# Interface mutations in a nanobody designed against Armatimonas IbpA

The target is IbpA from Armatimonas, a molecular chaperone of the HSP20 family. The site addressed by the starting nanobody (VHH) centres on a β-strand and the loop leading into it.

Target sequence, possibly a single domain of the protein: MTRFTEEALRAFLDNQGGISRFWQPAADVHETDGELVIKLELAGATIETLSVTLSGDGRHLTVSGARGESPAERRLVCHQLEIYFGPFERTFEIPDDFRVEREGITATLKNGFLTIRLPERARVPTRSIPISQE

Starting nanobody: EVQVVESGGGLVQPGGSLRLSCAASGFSSTEYIINMGWYRQAPGNQHERVALIFRNGFAMYPDSVKGRFTISRDNAKNTGYLQMNSLKSEDTAVYYCATNLAPPGGELLLYWGQGTQVTVSS

Predicted starting complex, target first:
């Protein structure tokens, strides 16, 4: 069992070279019915400190935010700290053959899960009308 | 229809300053802006986020601009701002604003502007 103060833990984390400053929420990615669905485990997050952004080329979806802990209490000794609070960020690569319809992207935060739905852009139908040939 | 429009780009000398604006409009009185972010893309590069501000005022910056760029928002005007100081030639890019709106029902909708050019050159 490792014991340390909250101040000591923060100083240790601040001094870790090469370690990401952002935690990465656990996530699942799957496709269904013409959508890519990304689900993140974000217990304690609120939409007020949440951002969902798709890159200009449509290849990377980034979820950013901050999850705060609001303890009213002073902690004297920490016996185990495993829950991360503060900024988080995770970036997902969109499958190469999936073209996202940007204007249809939605995200819903419910029961500590963020579900992001990325609809696939409709393909142009084959022009047997080619009607241009008409 | 919801629109997100950037303005304030231009040509500026190294060491100079510019202030970009991002105005969001066309949403109903029951919708609100949750966050605003500024992104930039130079030719041949991928998009880089240079600032993000949440509704509560918390802001995030990458190390490349920290201390030089400041994001702010005016919720009454549905407008965000990027104050860019101590500009360098490597800050030359098209700058884009992106935002998440919350319609009734707790969903987040994403909107992206068309960009404004910033050129830092002597």
């Amino acid at each position: 069992m490792t014991r340390f103060t909250e101040e000591a833990l923060r100083a240790f984390l601040d001094n870790q070279g090469g370690i990401s400053r952002f935690w990465q929420p656990a996530a699942d990615v799957h496709e269904t019915d013409g959508e890519l669905v990304i689900k993140l485990e974000l217990a304690g997050a609120t939409i007020e400190t949440l951002s969902v952004t798709l890159s200009g080329d449509g290849r990377h979806l980034t979820v950013s935010g901050a999850r705060g802990e609001s303890p009213a209490e002073r902690r004297l000794v920490c016996h185990q700290l495993e829950i991360y609070f503060g900024p988080f960020e995770r970036t997902f690569e969109i499958p190469d053959d999936f073209r996202v319809e940007r204007e249809g992207i939605t995200a819903t935060l419910k029961n500590g899960f963020l579900t992001i739905r990325l609809p696939e852009r409709a393909r142009v139908p084959t022009r047997s009308i080619p009607i241009s040939q008409e | 229809e919801v629109q997100v429009v950037e303005s304030g780009g231009g040509l500026v000398q190294p060491g100079g300053s510019l202030r970009l604006s991002c105005a969001a409009s066309g949403f109903s009185s029951t919708e609100y802006i949750i966050n605003m972010g500024w992104y930039r893309q130079a030719p041949g590069n991928q998009h880089e986020r240079v600032a993000l501000i949440f509704r509560n005022g918390f802001a995030m910056y990458p190390d490349s601009v920290k201390g030089r760029f400041t994001i702010s928002r005016d919720n009454a005007k549905n407008t965000g701002y990027l104050q860019m100081n101590s500009l360098k030639s490597e800050d030359t890019a098209v700058y884009y604003c992106a935002t998440n709106l919350a319609p009734p029902g707790g969903e987040l909708l994403l909107y992206w502007g068309q960009g404004t050019q910033v050129t830092v050159s002597s």

Every structure and outcome here comes from computation, and nothing has been measured. Residues are numbered sequentially along each chain, without an antibody numbering scheme. All mutations are in the binder, and each design is built on and compared with the best design so far.

## Design 1: N35→L + L109→N

In CDR1, N35 hydrogen-bonds to the backbone of target L50 and rests against S51, while binder L109 in CDR3 grazes target I105. The pair is predicted to be strongly deleterious and is dropped. No reliable pose emerges. Leucine cannot make the asparagine's hydrogen bond, a plausible cause, although the other mutation may contribute.

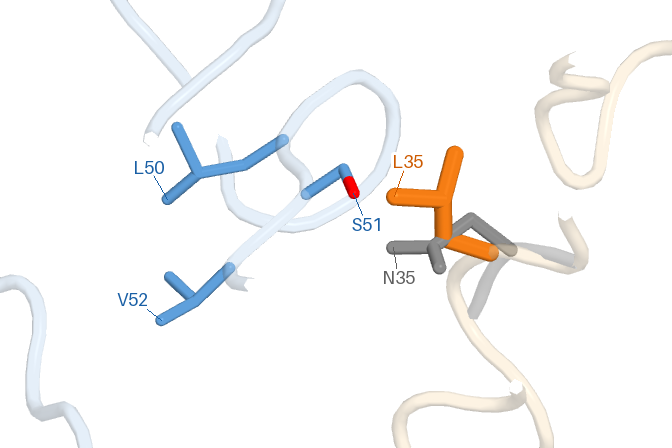
N35→L overlaid on the earlier pose, with the old side chain gray, the new one orange and target L50, S51 and V52 blue. Throughout, dashed lines are the polar contacts of just the one model drawn; the text goes by what most predictions agree on, which may be fewer bonds.

## Design 2: M60→G

M60 in CDR2 lies against target F22. Removing its side chain is predicted to be strongly beneficial, and G60 is carried forward. The binder shifts, so that the G60 backbone and framework R49 hydrogen-bond to target Q16 and framework H47 meets target S55. Hydrogen bonds to target T53 and S64 are lost. Glycine probably gives CDR2 room to settle against the target's N-terminal helix.

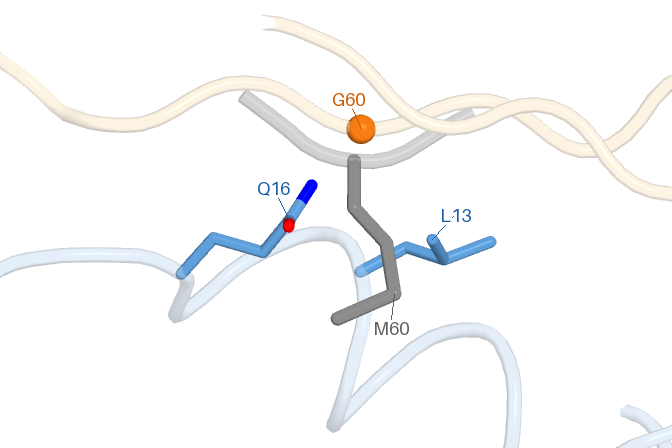
M60→G near target L13 and Q16, with the old binder overlaid on the new pose.

## Design 3: L52→I + G60→M

L52 in CDR2 now contacts F12 and L13 of the target helix, and G60 bonds to target Q16. The prediction is strongly deleterious, so design 2 stands. The binder cannot be placed with confidence. Restoring methionine likely undoes the previous gain, leaving the effect of isoleucine unresolved.

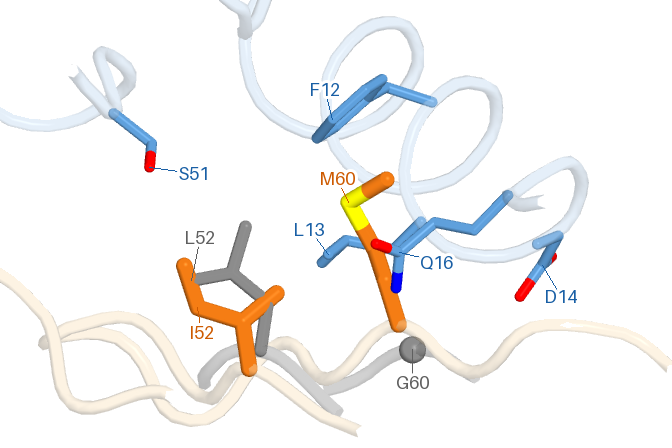
L52→I + G60→M overlaid on the earlier pose, near target F12, L13 and Q16.

## Design 4: N56→S + L108→R

N56 in CDR2 brushes target M1 and L9. L108 in CDR3 nestles among target I47, L50 and A107, pairing its backbone with that of A107. These mutations are predicted to be strongly deleterious and yield no dependable pose. A charged arginine in this nonpolar patch is the likelier cause.

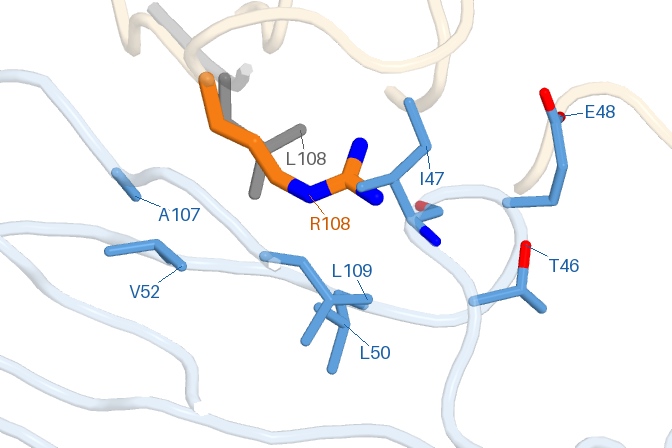
L108→R overlaid on the earlier pose, near target I47, L50 and A107.

## Design 5: F58→Y

F58 in CDR2 lies along the target helix at E6, L9 and R10. Tyrosine is predicted to be neutral, and phenylalanine stays. The new ring touches the same residues, suggesting that the hydroxyl is tolerated but adds little.

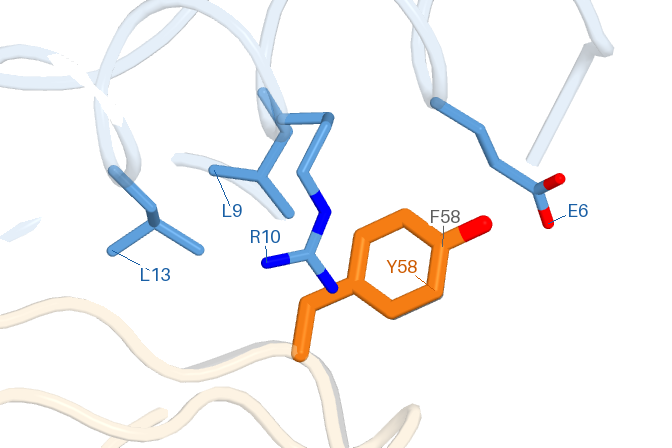
F58→Y beside target E6, L9, R10 and L13.

## Design 6: F58→R

Arginine replaces the same ring that covers target E6, L9 and R10. A strongly deleterious effect is predicted. R58 finds no stable contact, even with acidic E6 nearby, and binder L52 loses target F12. This face of the helix appears to favor ring packing over a flexible, charged chain, which target R10 may also repel.

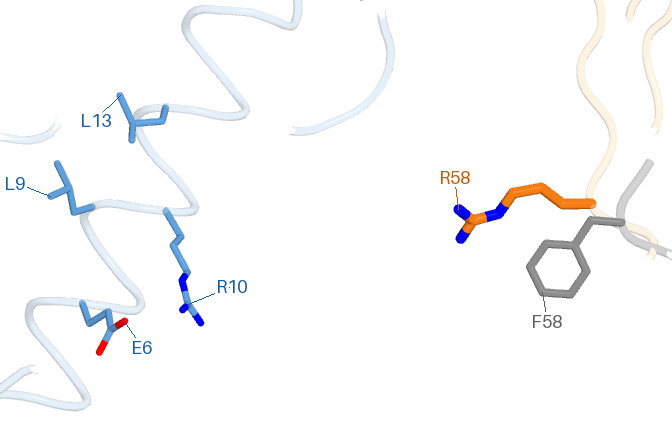
F58→R beside target E6, L9, R10 and L13.

## Design 7: Y32→T + N56→T

Y32 in CDR1 leans on target E48 and hydrogen-bonds to it, whereas N56 only skims target M1 and L9. The combination is predicted to be deleterious. T32 makes no lasting contact, T56 barely reaches M1, and packing on target I47 and A107 diminishes. Threonine may be too short to support this edge of the interface.

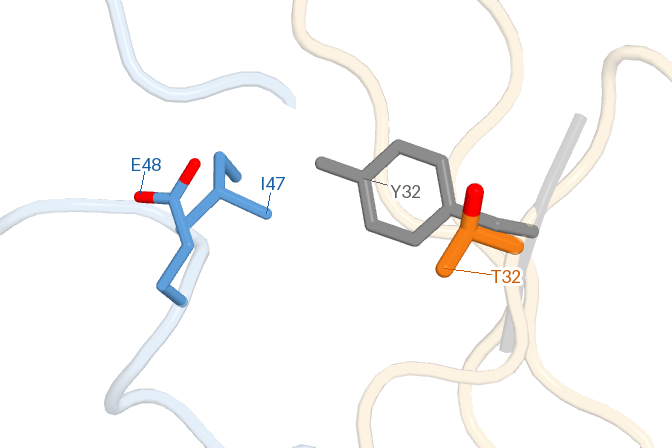
Y32→T beside target I47 and E48.

## Design 8: R55→Q + F58→I

In CDR2, R55 lightly touches target E48, and F58 rests on target E6, L9 and R10. Changing both is predicted to be deleterious. Q55 has no steady partner, while I58 keeps E6 and R10 but trades L9 for L13. A branched side chain may substitute imperfectly for the ring, though the two mutations cannot be separated.

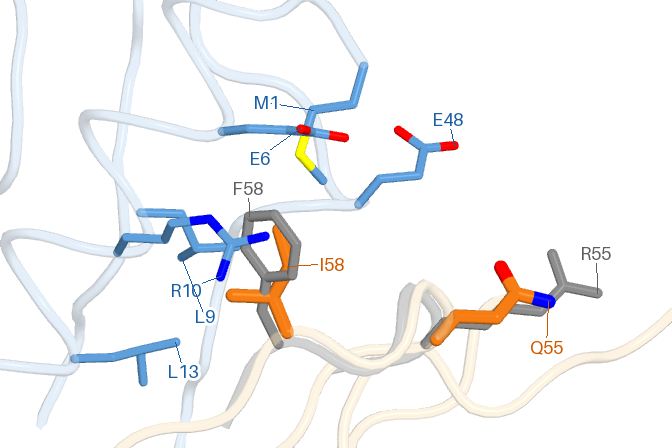
R55→Q + F58→I near target E6, L9, R10, L13 and E48.

## Design 9: N100→L

N100 in CDR3 sits against target V52 and hydrogen-bonds to its backbone. This single mutation is predicted to be strongly deleterious, leaving no credible pose. Leucine is similar in size but lacks the amide, which implies that the exposed backbone of the strand needs a polar partner.

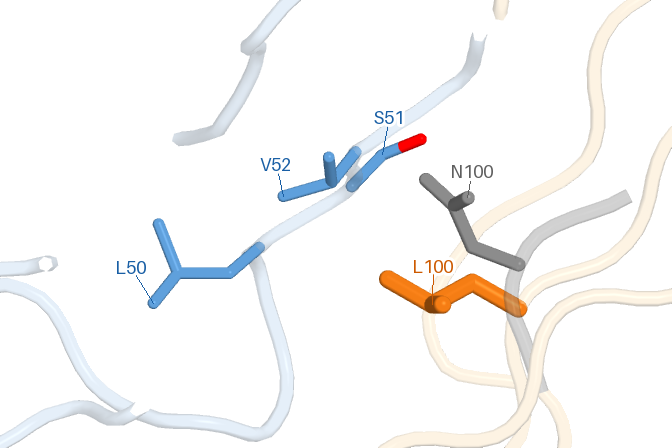
N100→L overlaid on the earlier pose, near target L50, S51 and V52.

## Design 10: P103→R + G106→D

In CDR3, P103 has no consistent target contact, and G106 pairs backbone to backbone with target L109. The mutations are predicted to be beneficial, and both join G60 in the best design so far. D106 keeps the backbone bond and adds packing against target L109, while R103 stays free and binder L108 loses target L50. The added packing may explain the gain, but neither mutation is tested alone.

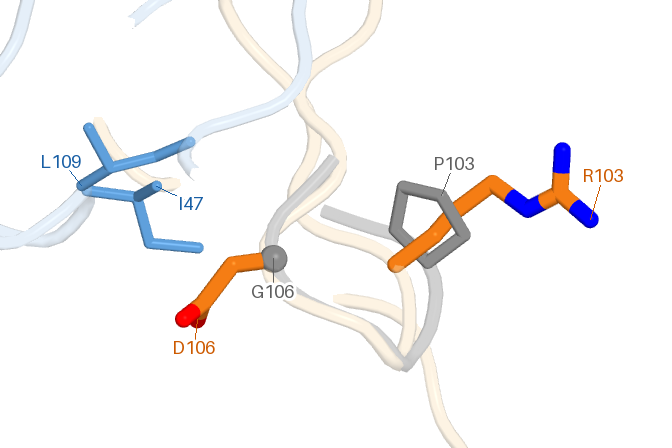
P103→R + G106→D with target I47 and L109.

## Design 11: L52→D

L52 covers the nonpolar target residues F12 and L13. Aspartate here is predicted to be strongly deleterious. D52 merely grazes target S51, and CDR1 loses contacts, including the bond from N35 to target L50. Burying a charge against the hydrophobic face of the helix is probably too costly.

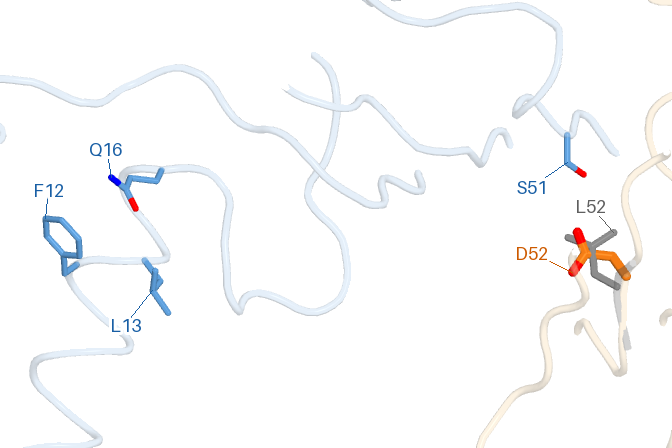
L52→D near target F12, L13, Q16 and S51.

## Design 12: F54→N + G60→Q

F54 in CDR2 bridges the target helix (L9, L13) and target E48, T49 and L50, while G60 bonds to target Q16. The predicted effect is strongly deleterious, and no convincing pose forms. Losing the bridging ring and adding bulk at position 60 could each be responsible.

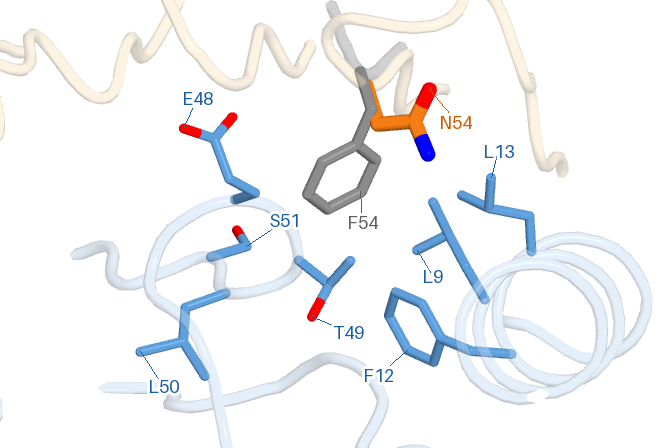
F54→N overlaid on the earlier pose, near target L9, L13, E48, T49 and L50.

## Design 13: I34→N + Y61→S

I34 in CDR1 contacts target I47 and E48, and Y61 in CDR2 brushes target L13 and Q16. Together the mutations are predicted to be beneficial, and both are kept. N34 hydrogen-bonds to the backbone of target I47 and L50, while S61 remains peripheral. Binder N35, L52 and F54 gain contacts with target S51, although Y32 releases target E48. Satisfying backbone polar groups plausibly outweighs the lost contacts, but the smaller serine may also help.

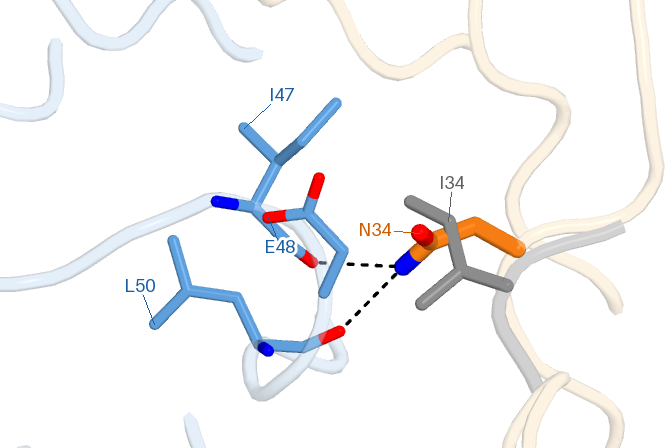
I34→N beside target I47, E48 and L50.

## Design 14: L108→F

Binder L108 touches target I47 and pairs with the backbone of A107. Phenylalanine is predicted to be deleterious. It keeps those contacts and also packs against target L50, V52 and A107, but binder E107 and L110 lose their hydrogen bonds to target T108 and I105, respectively. The larger ring seems to displace its CDR3 neighbors.

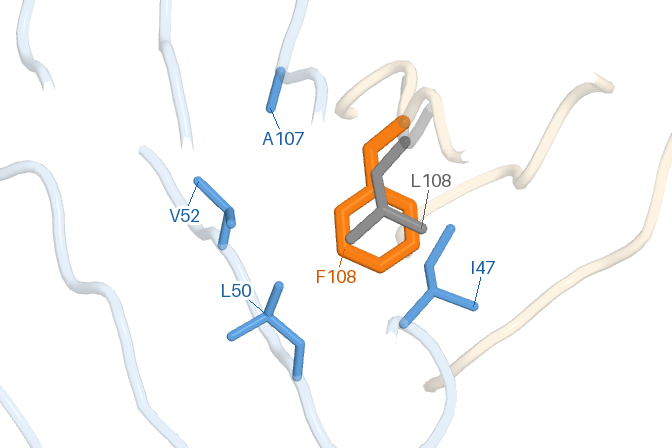
L108→F among target I47, L50, V52 and A107.

## Design 15: N34→W

N34 bonds to the backbone of target I47 and L50. For tryptophan, the prediction is deleterious. W34 bonds to the backbone of target I47 and E48 and lies against E48, but the link to L50 disappears, as does the bond from binder N35 to target S51. A compact amide appears to fit the junction of loop and strand better.

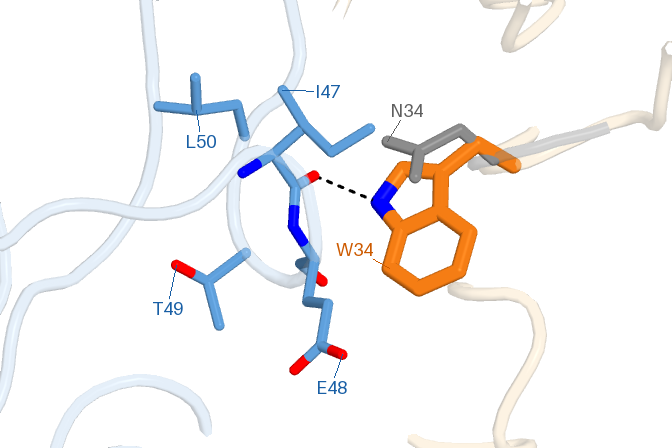
N34→W beside target I47, E48, T49 and L50.

## Design 16: G60→Y + S61→K

G60 bonds through its backbone to target Q16, and S61 skims target L13 and Q16. This pair is predicted to be deleterious. Y60 packs against target F12, L13 and Q16, and K61 makes only glancing contacts, while binder L52 loses target L13 and F54 loses target L9. Bulk at position 60 may again interfere with the seating of CDR2.

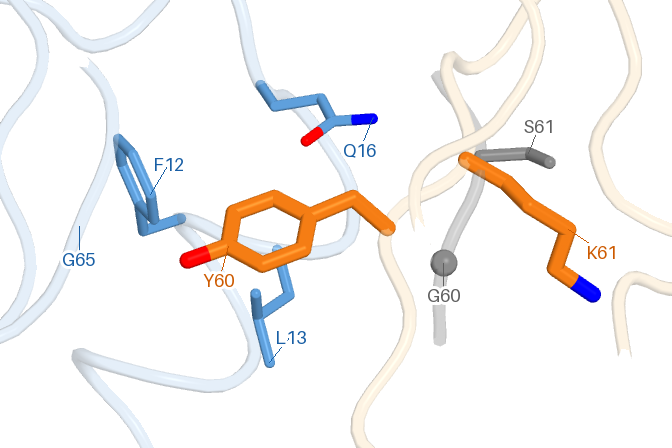
G60→Y + S61→K near target F12, L13 and Q16.

## Design 17: Y32→F

In the best design so far, Y32 only grazes target I47. Removing its hydroxyl is predicted to be neutral, so tyrosine remains. F32 has no persistent contact, and binder E107 loses its bond to target T108 without evident cost. The hydroxyl probably matters little because its bond to target E48 is already absent.

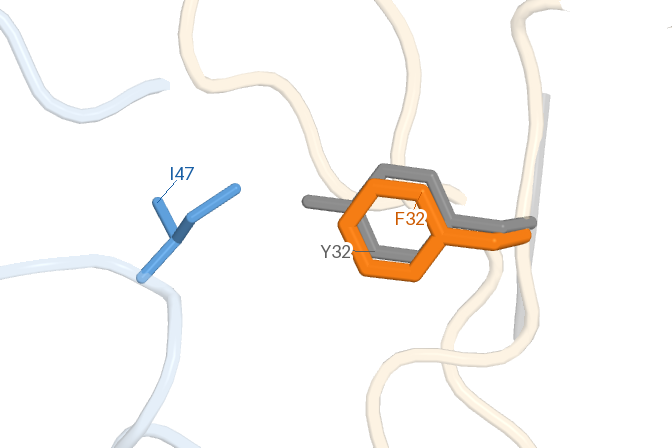
Y32→F beside target I47.

## The resulting design and the target's preferences

The best design overall is design 13, carrying I34→N + M60→G + Y61→S + P103→R + G106→D. Relative to the start, this set is predicted to be strongly beneficial, and the interface is modelled with confidence.

Final sequence: EVQVVESGGGLVQPGGSLRLSCAASGFSSTEYINNMGWYRQAPGNQHERVALIFRNGFAGSPDSVKGRFTISRDNAKNTGYLQMNSLKSEDTAVYYCATNLARPGDELLLYWGQGTQVTVSS

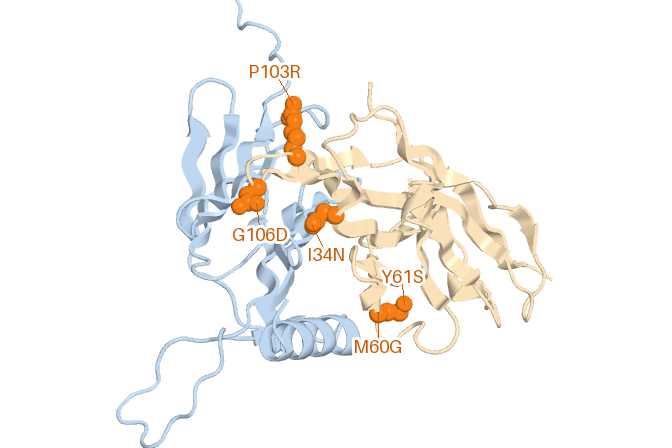
The final complex, with the target pale blue, the binder pale orange and side chains that differ from the start as orange spheres.

Along the target loop and strand from I47 to V52, the predictions favor small amides that hydrogen-bond to backbone, supplied by binder N34, N35 and N100. Against the target helix they favor nonpolar packing from binder L52, F54 and an aromatic residue at 58, with glycine at 60 leaving room for a close approach. In CDR3, binder D106, L108 and L110 pair with the backbone of target L109, A107 and I105, and leucine appears to be a suitable size at 108. Support for the side chains at binder positions 35, 54 and 106 comes only from contacts and paired mutations.

The predictions disfavor hydrophobic replacements for the backbone-binding asparagines, charged residues at binder positions 52, 58 and probably 108, and extra bulk at 34, 60 or 108, where a larger side chain can gain contacts of its own while costing its neighbors theirs.